Designing an antibody against a Massilia head-tail adaptor protein

The binder covers a patch of strands and loops on a head-tail adaptor protein from Massilia, whose sequence here may represent just one domain. The patch mixes aliphatic and aromatic side chains with charges of both signs and exposed backbone. The binder is an antibody Fv with a heavy domain, VH, and a light domain, VL. All structures and outcomes here are model predictions, not experimental results.

The target sequence: MAAPFKCDEKVTVQRRTTVTDPDSGVELDDWIDFLVRYWAHVQDTLPSRSESTKNGMHMATQPARMRMQAAAAVNTEMRVILHSRGDRVAQIISGPAMLDDRVHYEFMIEGFKHG

The starting antibody: VH: EVKLVESGGGLVKPGGSLKLSCAASGFTFSLRQMSWVRQTPEKRLEWVATILHDNQPLYSLDSVKGRFTFFRDNARNTLYLQMSSLRSEDTAMYFCSRPDARYALIYWGQGTLVTVSS VL: DVLMTQTPLSLPVGLGDQASISCRSSQSLQNSDGDYFLEWYLQKPGQSPKLLIYKASKRFSGVPDRFSGSGSGTDFTLKISRVEAEDLGVYYCFQDHGYQPTFGGGTKLEIK

The predicted pose of the binder on its target:
């Protein structure tokens, strides 16, 4: 498949884990880096947002489509930091779905906490 | 604290082979992406490879493809670089590194020297 | 690959002098947020490189304010307002905006 998209945004995919701090022995819930500073395509999926954005509203969530290669192990229990978007955090809500090129995987992501 | 210790460097003739090791501690190695970076005698720095948690290579330098094999043993917390068909331009100090989300190169080992000369 | 061209290769200075190091990339390092994927590192003799500046202009924790980074697009500059002995070594610019990270060729800061 000709690649109709560019992977020109930097992301970090993180997984949740429970780790024991070896110094203190305390068990922690933490987000651990999984794919670090990785290239992805990220495109907002907002046909309905154009109809709702006339007045500059804060968004509770913002859905987007994310594509990246070598990502068969990325799943919906993980989150992503969008380094090209102010290090905003999004949850992965669907995927992986292999694209026709058999190289890239597609995900739907959603998130932001508005201020 | 994160600690990375490289070993296995040495003097080798062109066409020869070496296996480098990077012993890791102070973090959950089996979950983390790792990298090799080298510094030539002219002090140039090159990013050689990135290796995923599950032993899949993500990137490698074009000039080493087909000659260098990157892998890890998560049970031993050790990253490996198997070099073959070595050339004089592969002469360098080899560092392992753990990339970080905030900064690309904050965690480095001390390096191990590979010298390729006839 | 993104080519990083650093000048000068060697920069002799007197202690207390201002130093300026230039880095040029073969393509823009700007992300969609307007920030730049450009970092500066200092390698002192016998040590691994240490981070000084990230996102072109932000000082890493503990870096003295005599270090400043600036630039945009493809042209970036590291300045040291008053060089001290501990500032001597080799400076590198670094990008990971492209699909493979690359370094500038290095600038050796040394006593005049």
């Amino acid at each position: 498949m000709a690649a109709p998209f560019k992977c020109d945004e930097k992301v970090t995919v993180q997984r949740r884990t429970t780790v024991t701090d070896p110094d203190s022995g305390v068990e922690l819930d933490d987000w651990i880096d999984f794919l670090v500073r990785y290239w992805a395509h990220v495109q907002d999926t907002l046909p309905s947002r154009s109809e709702s954005t006339k007045n500059g509203m804060h968004m509770a969530t913002q859905p987007a489509r994310m594509r990246m290669q070598a990502a068969a192990a990325v799943n919906t229990e993980m989150r992503v930091i969008l380094h090209s978007r102010g290090d905003r955090v999004a949850q992965i809500i669907s995927g992986p779905a292999m694209l026709d090129d058999r190289v890239h995987y597609e995900f739907m992501i959603e998130g932001f906490k508005h201020g | 604290e994160v600690k990375l210790v490289e070993s296995g460097g040495g003097l080798v003739k062109p066409g020869g082979s070496l296996k480098l090791s990077c012993a890791a501690s102070g973090f959950t190695f089996s979950l983390r992406q790792m990298s090799w970076v080298r510094q030539t005698p002219e002090k140039r720095l090159e990013w050689v490879a990135t290796i995923l948690h599950d032993n899949q290579p993500l990137y490698s330098l074009d000039s080493v493809k087909g000659r260098f094999t990157f892998f890890r043993d998560n049970a031993r917390n050790t990253l490996y670089l198997q070099m073959s068909s070595l050339r004089s331009e592969d002469t360098a100090m080899y560092f392992c590194s753990r990339p970080d989300a905030r900064y690309a190169l904050i965690y480095w080992g001390q390096g191990t020297l590979v010298t390729v000369s006839s | 690959d993104v080519l990083m061209t650093q000048t000068p290769l060697s920069l002799p200075v007197g202690l207390g002098d201002q130093a300026s190091i230039s880095c040029r990339s073969s393509q823009s390092l700007q992300n969609s947020d307007g920030d730049y994927f450009l970092e500066w590192y200092l390698q002192k003799p016998g040590q691994s490189p240490k981070l000084l500046i990230y996102k072109a202009s932000k000082r890493f924790s503990g870096v003295p304010d005599r270090f400043s980074g600036s630039g945009s697009g493809t042209d970036f500059t590291l300045k040291i307002s008053r060089v001290e002995a501990e500032d001597l070594g080799v400076y590198y610019c670094f990008q990971d905006h492209g699909y493979q990270p690359t370094f500038g060729g290095g600038t050796k800061l040394e006593i005049k």

Numbering runs sequentially along each chain and follows no antibody scheme. At the start, VH lies along the target's stretch from Ile32 to Tyr38, while VL meets target Lys10, Arg37, Trp39 and the segment from His83 to Asp87. A script picks the swaps, and each variant is built on the incumbent, the best design so far.

The first variant is VH Asp100→Val. This CDR-H3 aspartate sits close to target Asp33, a pairing of like charges. Benchmarked against the incumbent, the variant ranks far lower for predicted binding. The model cannot place it on the target with confidence. Valine removes the apparent repulsion, so the aspartate probably supplies something more valuable, perhaps support for the shape of its loop.

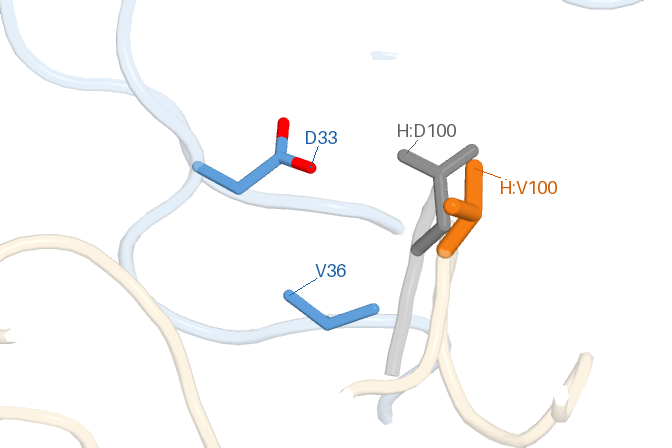
VH Asp100→Val is overlaid on the incumbent's pose, with the old side chain gray, the new one orange, and target Asp33 and Val36 blue. Here and below, any dashes link polar atoms that lie close in one sampled model; only those that persist from model to model count as bonds in the text.

Next comes VL Ser32→Thr + Tyr99→Gly. The serine, in CDR-L1, hydrogen-bonds to the backbone of target Ser84, and the tyrosine, in CDR-L3, grazes target Trp39. The variant is predicted to be affinity-preserving, and the incumbent stays. Threonine only brushes target Glu9 and Ser84, glycine remains at the fringe of Trp39, and VL Gly98 loses its backbone hydrogen bond to Trp39. Neither lost bond appears essential.

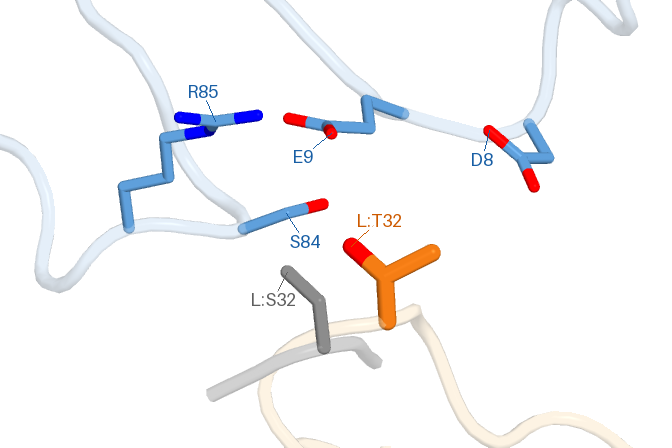
VL Ser32→Thr is shown with target Asp8, Glu9, Ser84 and Arg85.

VH Arg102→Lys changes a CDR-H3 residue in faint contact with target Arg37. No real effect on affinity is expected, so the swap is not kept. The lysine's backbone hydrogen-bonds to Arg37, and VH Ala104 now packs against the same arginine. The positive charge is conserved, which may be why so little changes.

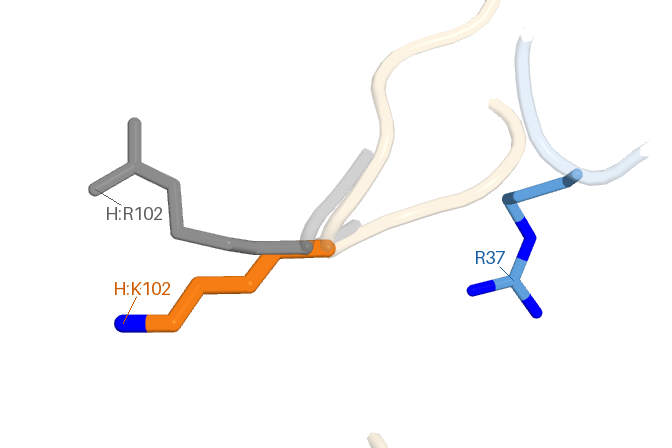
VH Arg102→Lys is shown with target Arg37.

VH His53→Val + VL His97→Met replaces a CDR-H2 histidine resting on target Phe34 and a CDR-L3 histidine resting on target Trp39. Set against the incumbent, the pair ranks lower for predicted binding and is dropped. Both new side chains still pack on their aromatic partners, but VH Ala101 loses its backbone hydrogen bond to target Arg37. That loss may contribute, though the cost cannot be assigned to either swap.

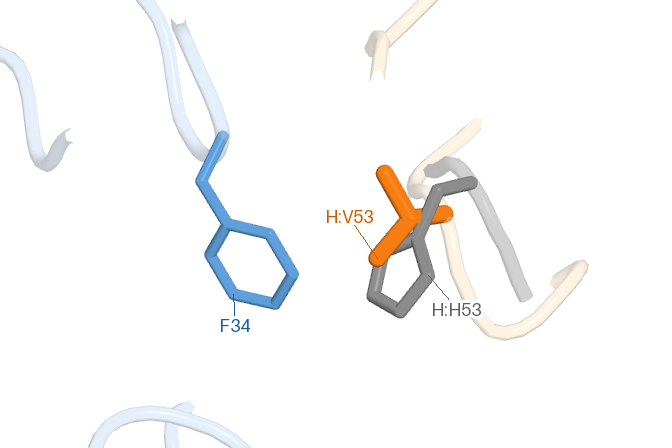
VH His53→Val is shown with target Phe34.

VH Asp100→Gln puts a longer, neutral amide in place of the aspartate near target Asp33. The variant is predicted to be strongly affinity-lowering. No reliable pose emerges, suggesting that polarity alone cannot stand in for the aspartate.

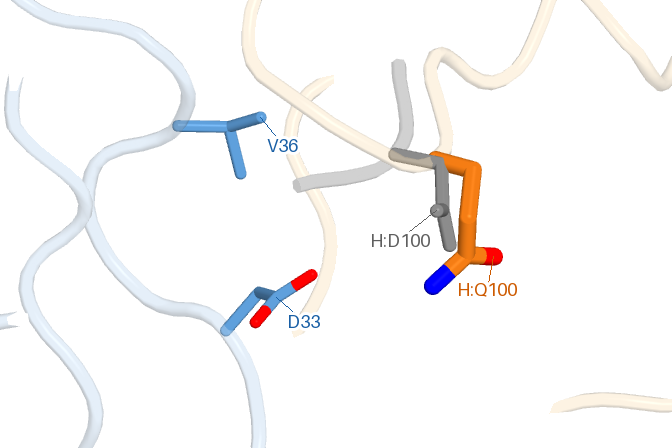
VH Asp100→Gln is overlaid on the incumbent's pose beside target Asp33 and Val36.

VH Leu31→Met alters a CDR-H1 residue that packs against target Ile32. The expected effect on affinity is negligible, and leucine stays. Methionine makes the same contact, so this spot seems content with either hydrophobic side chain.

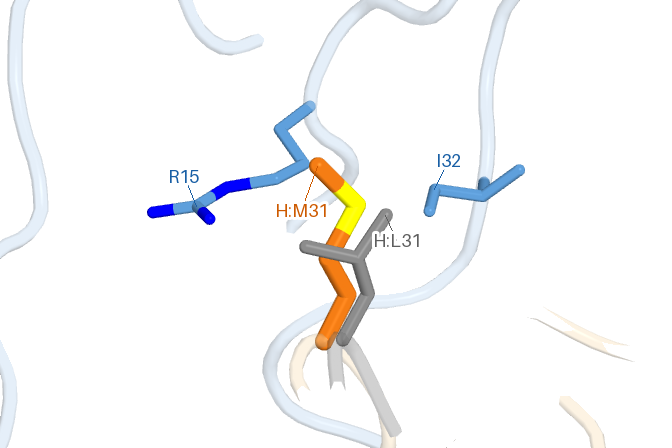
VH Leu31→Met is shown with target Arg15 and Ile32.

VL Asp35→Lys reverses the charge of a CDR-L1 residue that has no consistent contact with the target. The variant ranks above the incumbent for predicted binding and takes its place. Lysine finds no steady partner either, and VL Gly98 loses its backbone hydrogen bond to target Trp39. The contacts do not explain the gain, which might come from longer-range electrostatics or a change within the loop.

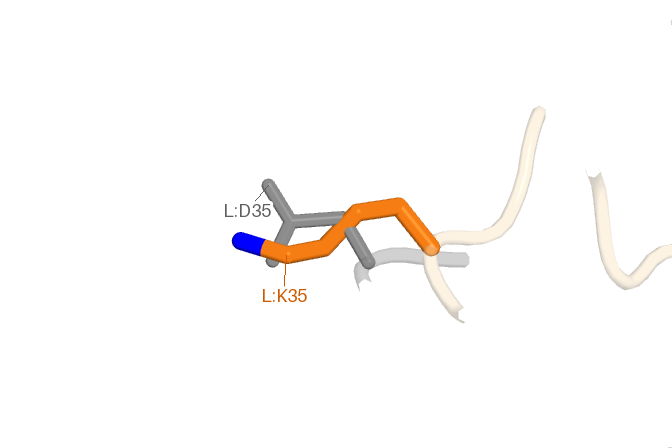
VL Asp35→Lys is shown with no target residue close enough to draw.

On this new background, VH Asp100→Asn trades the carboxylate near target Asp33 for an amide of nearly the same shape. The variant is predicted to be sharply affinity-lowering and is discarded. Asparagine only skims target Asp33, Val36 and Arg37, and VH Arg32 stops packing on Asp33. With size almost unchanged, the carboxylate itself seems to matter, possibly by organizing nearby antibody side chains.

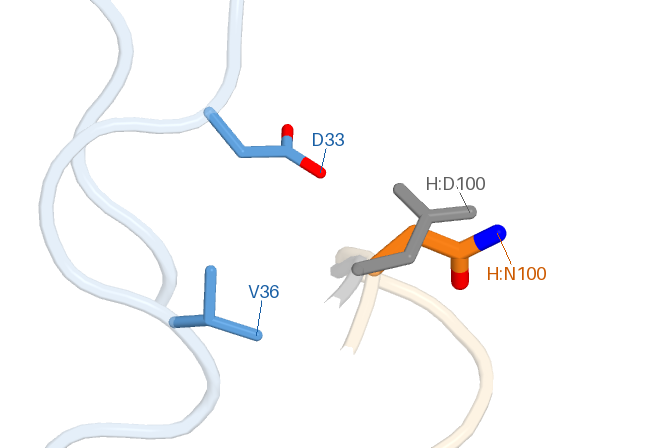
VH Asp100→Asn is shown with target Asp33 and Val36.

VL His97→Asp changes a histidine that, in the incumbent, lies only loosely against target Lys10 and Trp39. The predicted effect on affinity is beneficial, and the swap joins VL Lys35 in a new incumbent. Aspartate just grazes Trp39, while VH Pro99 loses its packing on target Val36. No new salt bridge accounts for the result, although an acid may suit a region flanked by target Lys10 and Arg37.

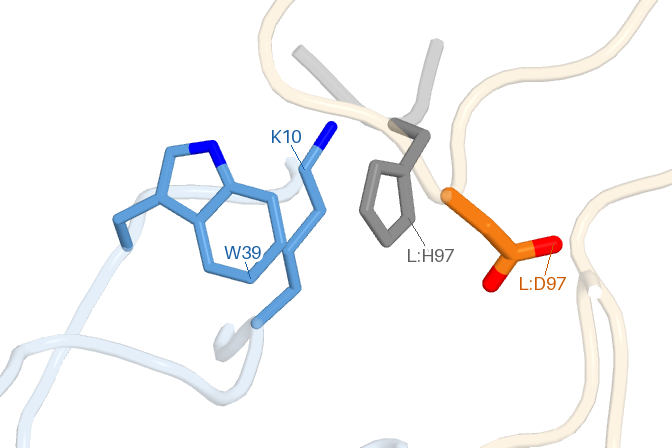
VL His97→Asp is shown with target Lys10 and Trp39.

VH Asp100→Glu + Tyr103→Trp lengthens the acid near target Asp33 and enlarges a CDR-H3 ring that brushes target Arg37. Compared with the incumbent, the pair ranks far lower for predicted binding. The model finds no convincing placement for it. A need for aspartate's exact reach as well as its charge would fit all the swaps at VH position 100, but the bulkier tryptophan could also be responsible.

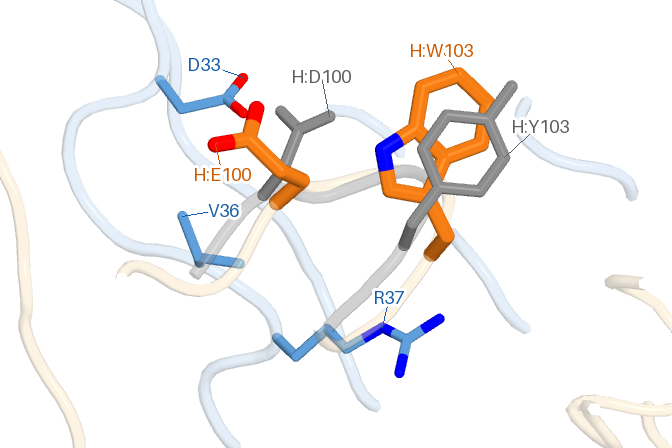
VH Asp100→Glu + Tyr103→Trp is shown with target Asp33, Val36 and Arg37.

VH Arg32→Tyr replaces a CDR-H1 arginine that packs on target Asp33, forms a salt bridge with it and hydrogen-bonds to its backbone. The variant is predicted to be heavily affinity-lowering and is set aside. Tyrosine makes only glancing contact with target Ile32, and a backbone hydrogen bond gained between VL Asp33 and target Ser84 does not compensate. The likely cause is that a neutral ring cannot reproduce arginine's charged grip on the target aspartate.

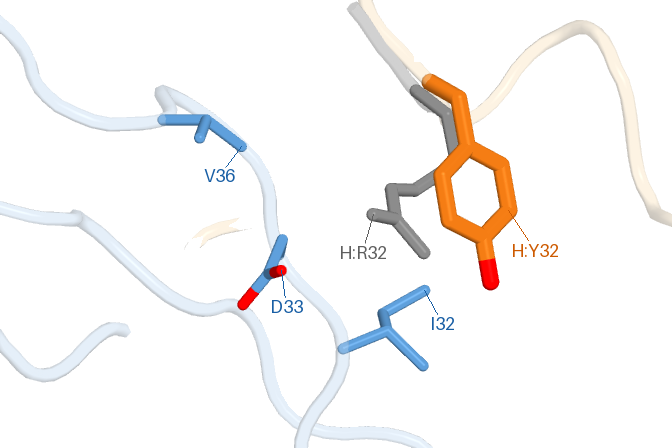
VH Arg32→Tyr is shown with target Ile32, Asp33 and Val36.

VH His53→Gln changes the histidine now packed against target Phe34 and Ala72. Essentially no effect on affinity is expected, and the incumbent stands. Glutamine hydrogen-bonds to the backbone of Phe34, VH Gln33 gains packing on target Leu35, and VL Ser32 loses its bond to the backbone of target Ser84. These gains and losses may roughly cancel.

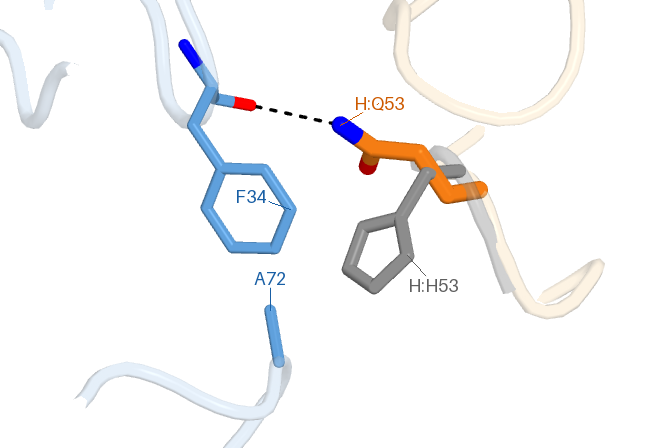
VH His53→Gln is shown with target Phe34 and Ala72.

VH Ala104→Gly + VL Tyr99→Glu alters a CDR-H3 alanine that grazes target Arg37 and the tyrosine at the edge of target Trp39. The pair ranks higher for predicted binding and becomes the incumbent. Both new residues remain in light contact with the same partners, while VH Leu52 gains packing on target Ala71. A more flexible loop or an extra acid near the target's basic residues could help the antibody settle, but neither swap can be credited alone.

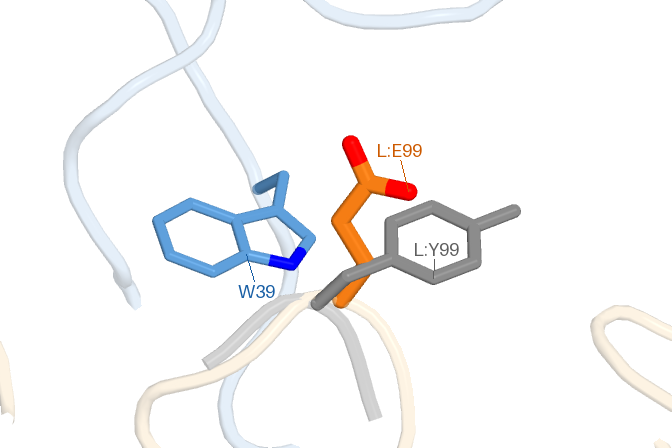
VL Tyr99→Glu is shown with target Trp39.

In VH Gln33→Trp + VL Ser32→Glu, the outgoing CDR-H1 glutamine packs on target Val36 and hydrogen-bonds to its backbone, while the serine now only brushes target Ser84. The variant is predicted to be severely affinity-lowering and is not kept. Its position on the target is left uncertain. Tryptophan could crowd Val36 and forfeit the hydrogen bond, though the glutamate may share the blame.

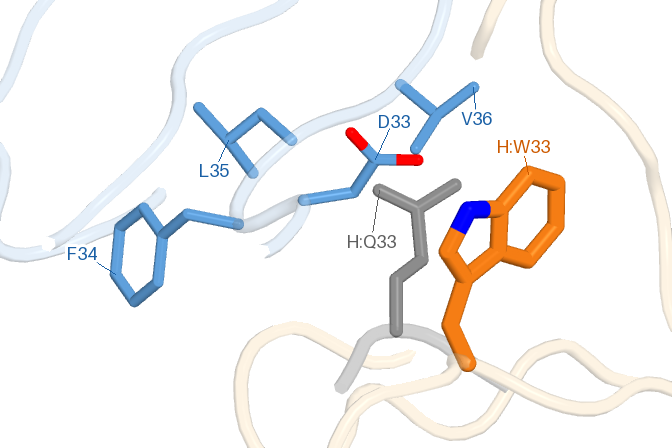
VH Gln33→Trp is shown with target Asp33, Phe34, Leu35 and Val36.

The best design overall therefore carries VH Ala104→Gly and VL Asp35→Lys + His97→Asp + Tyr99→Glu. It ranks far above the start for predicted binding, and its modelled interface is moderately confident.

The final antibody: VH: EVKLVESGGGLVKPGGSLKLSCAASGFTFSLRQMSWVRQTPEKRLEWVATILHDNQPLYSLDSVKGRFTFFRDNARNTLYLQMSSLRSEDTAMYFCSRPDARYGLIYWGQGTLVTVSS VL: DVLMTQTPLSLPVGLGDQASISCRSSQSLQNSDGKYFLEWYLQKPGQSPKLLIYKASKRFSGVPDRFSGSGSGTDFTLKISRVEAEDLGVYYCFQDDGEQPTFGGGTKLEIK

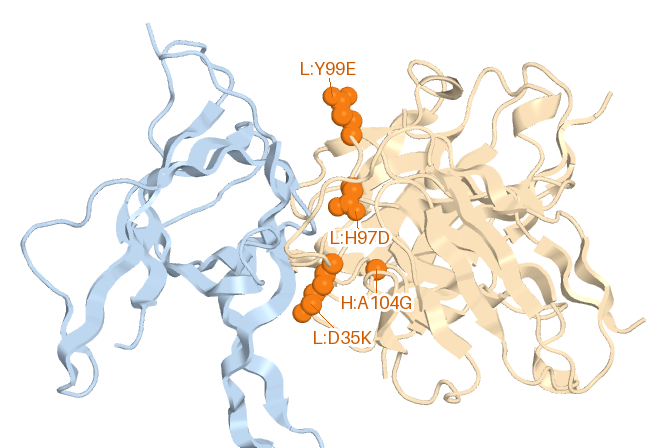
The final complex has the target in pale blue, the antibody in pale orange, and side chains that differ from the start as orange spheres.

For this target, the predictions favor a firm hold on the stretch from Ile32 to Tyr38. That means arginine at VH 32 for target Asp33, and aspartate at VH 100 despite the like charge nearby. VH Gln33 and the backbone of VH Ala101 supply hydrogen bonds along this stretch. Hydrophobic packing comes from leucine or methionine at VH 31 on target Ile32, VH Leu52 on target Leu35 and Ala71, and VH Leu58 on target Tyr38. Histidine or glutamine serves at VH 53, beside target Phe34.

On the light side, the modelled interface relies on complementary charges, though these pairs are never varied: VL Glu39 meets target Arg37, VL Asp96 meets target Lys10 and Arg37, and VL Lys55 meets target Asp87. The predicted gains come from the margins, with lysine at VL 35, aspartate at VL 97, and glutamate at VL 99 together with glycine at VH 104. The predictions argue against replacing VH Asp100 or giving up the VH Arg32 salt bridge and, more tentatively, against bulk at VH 33.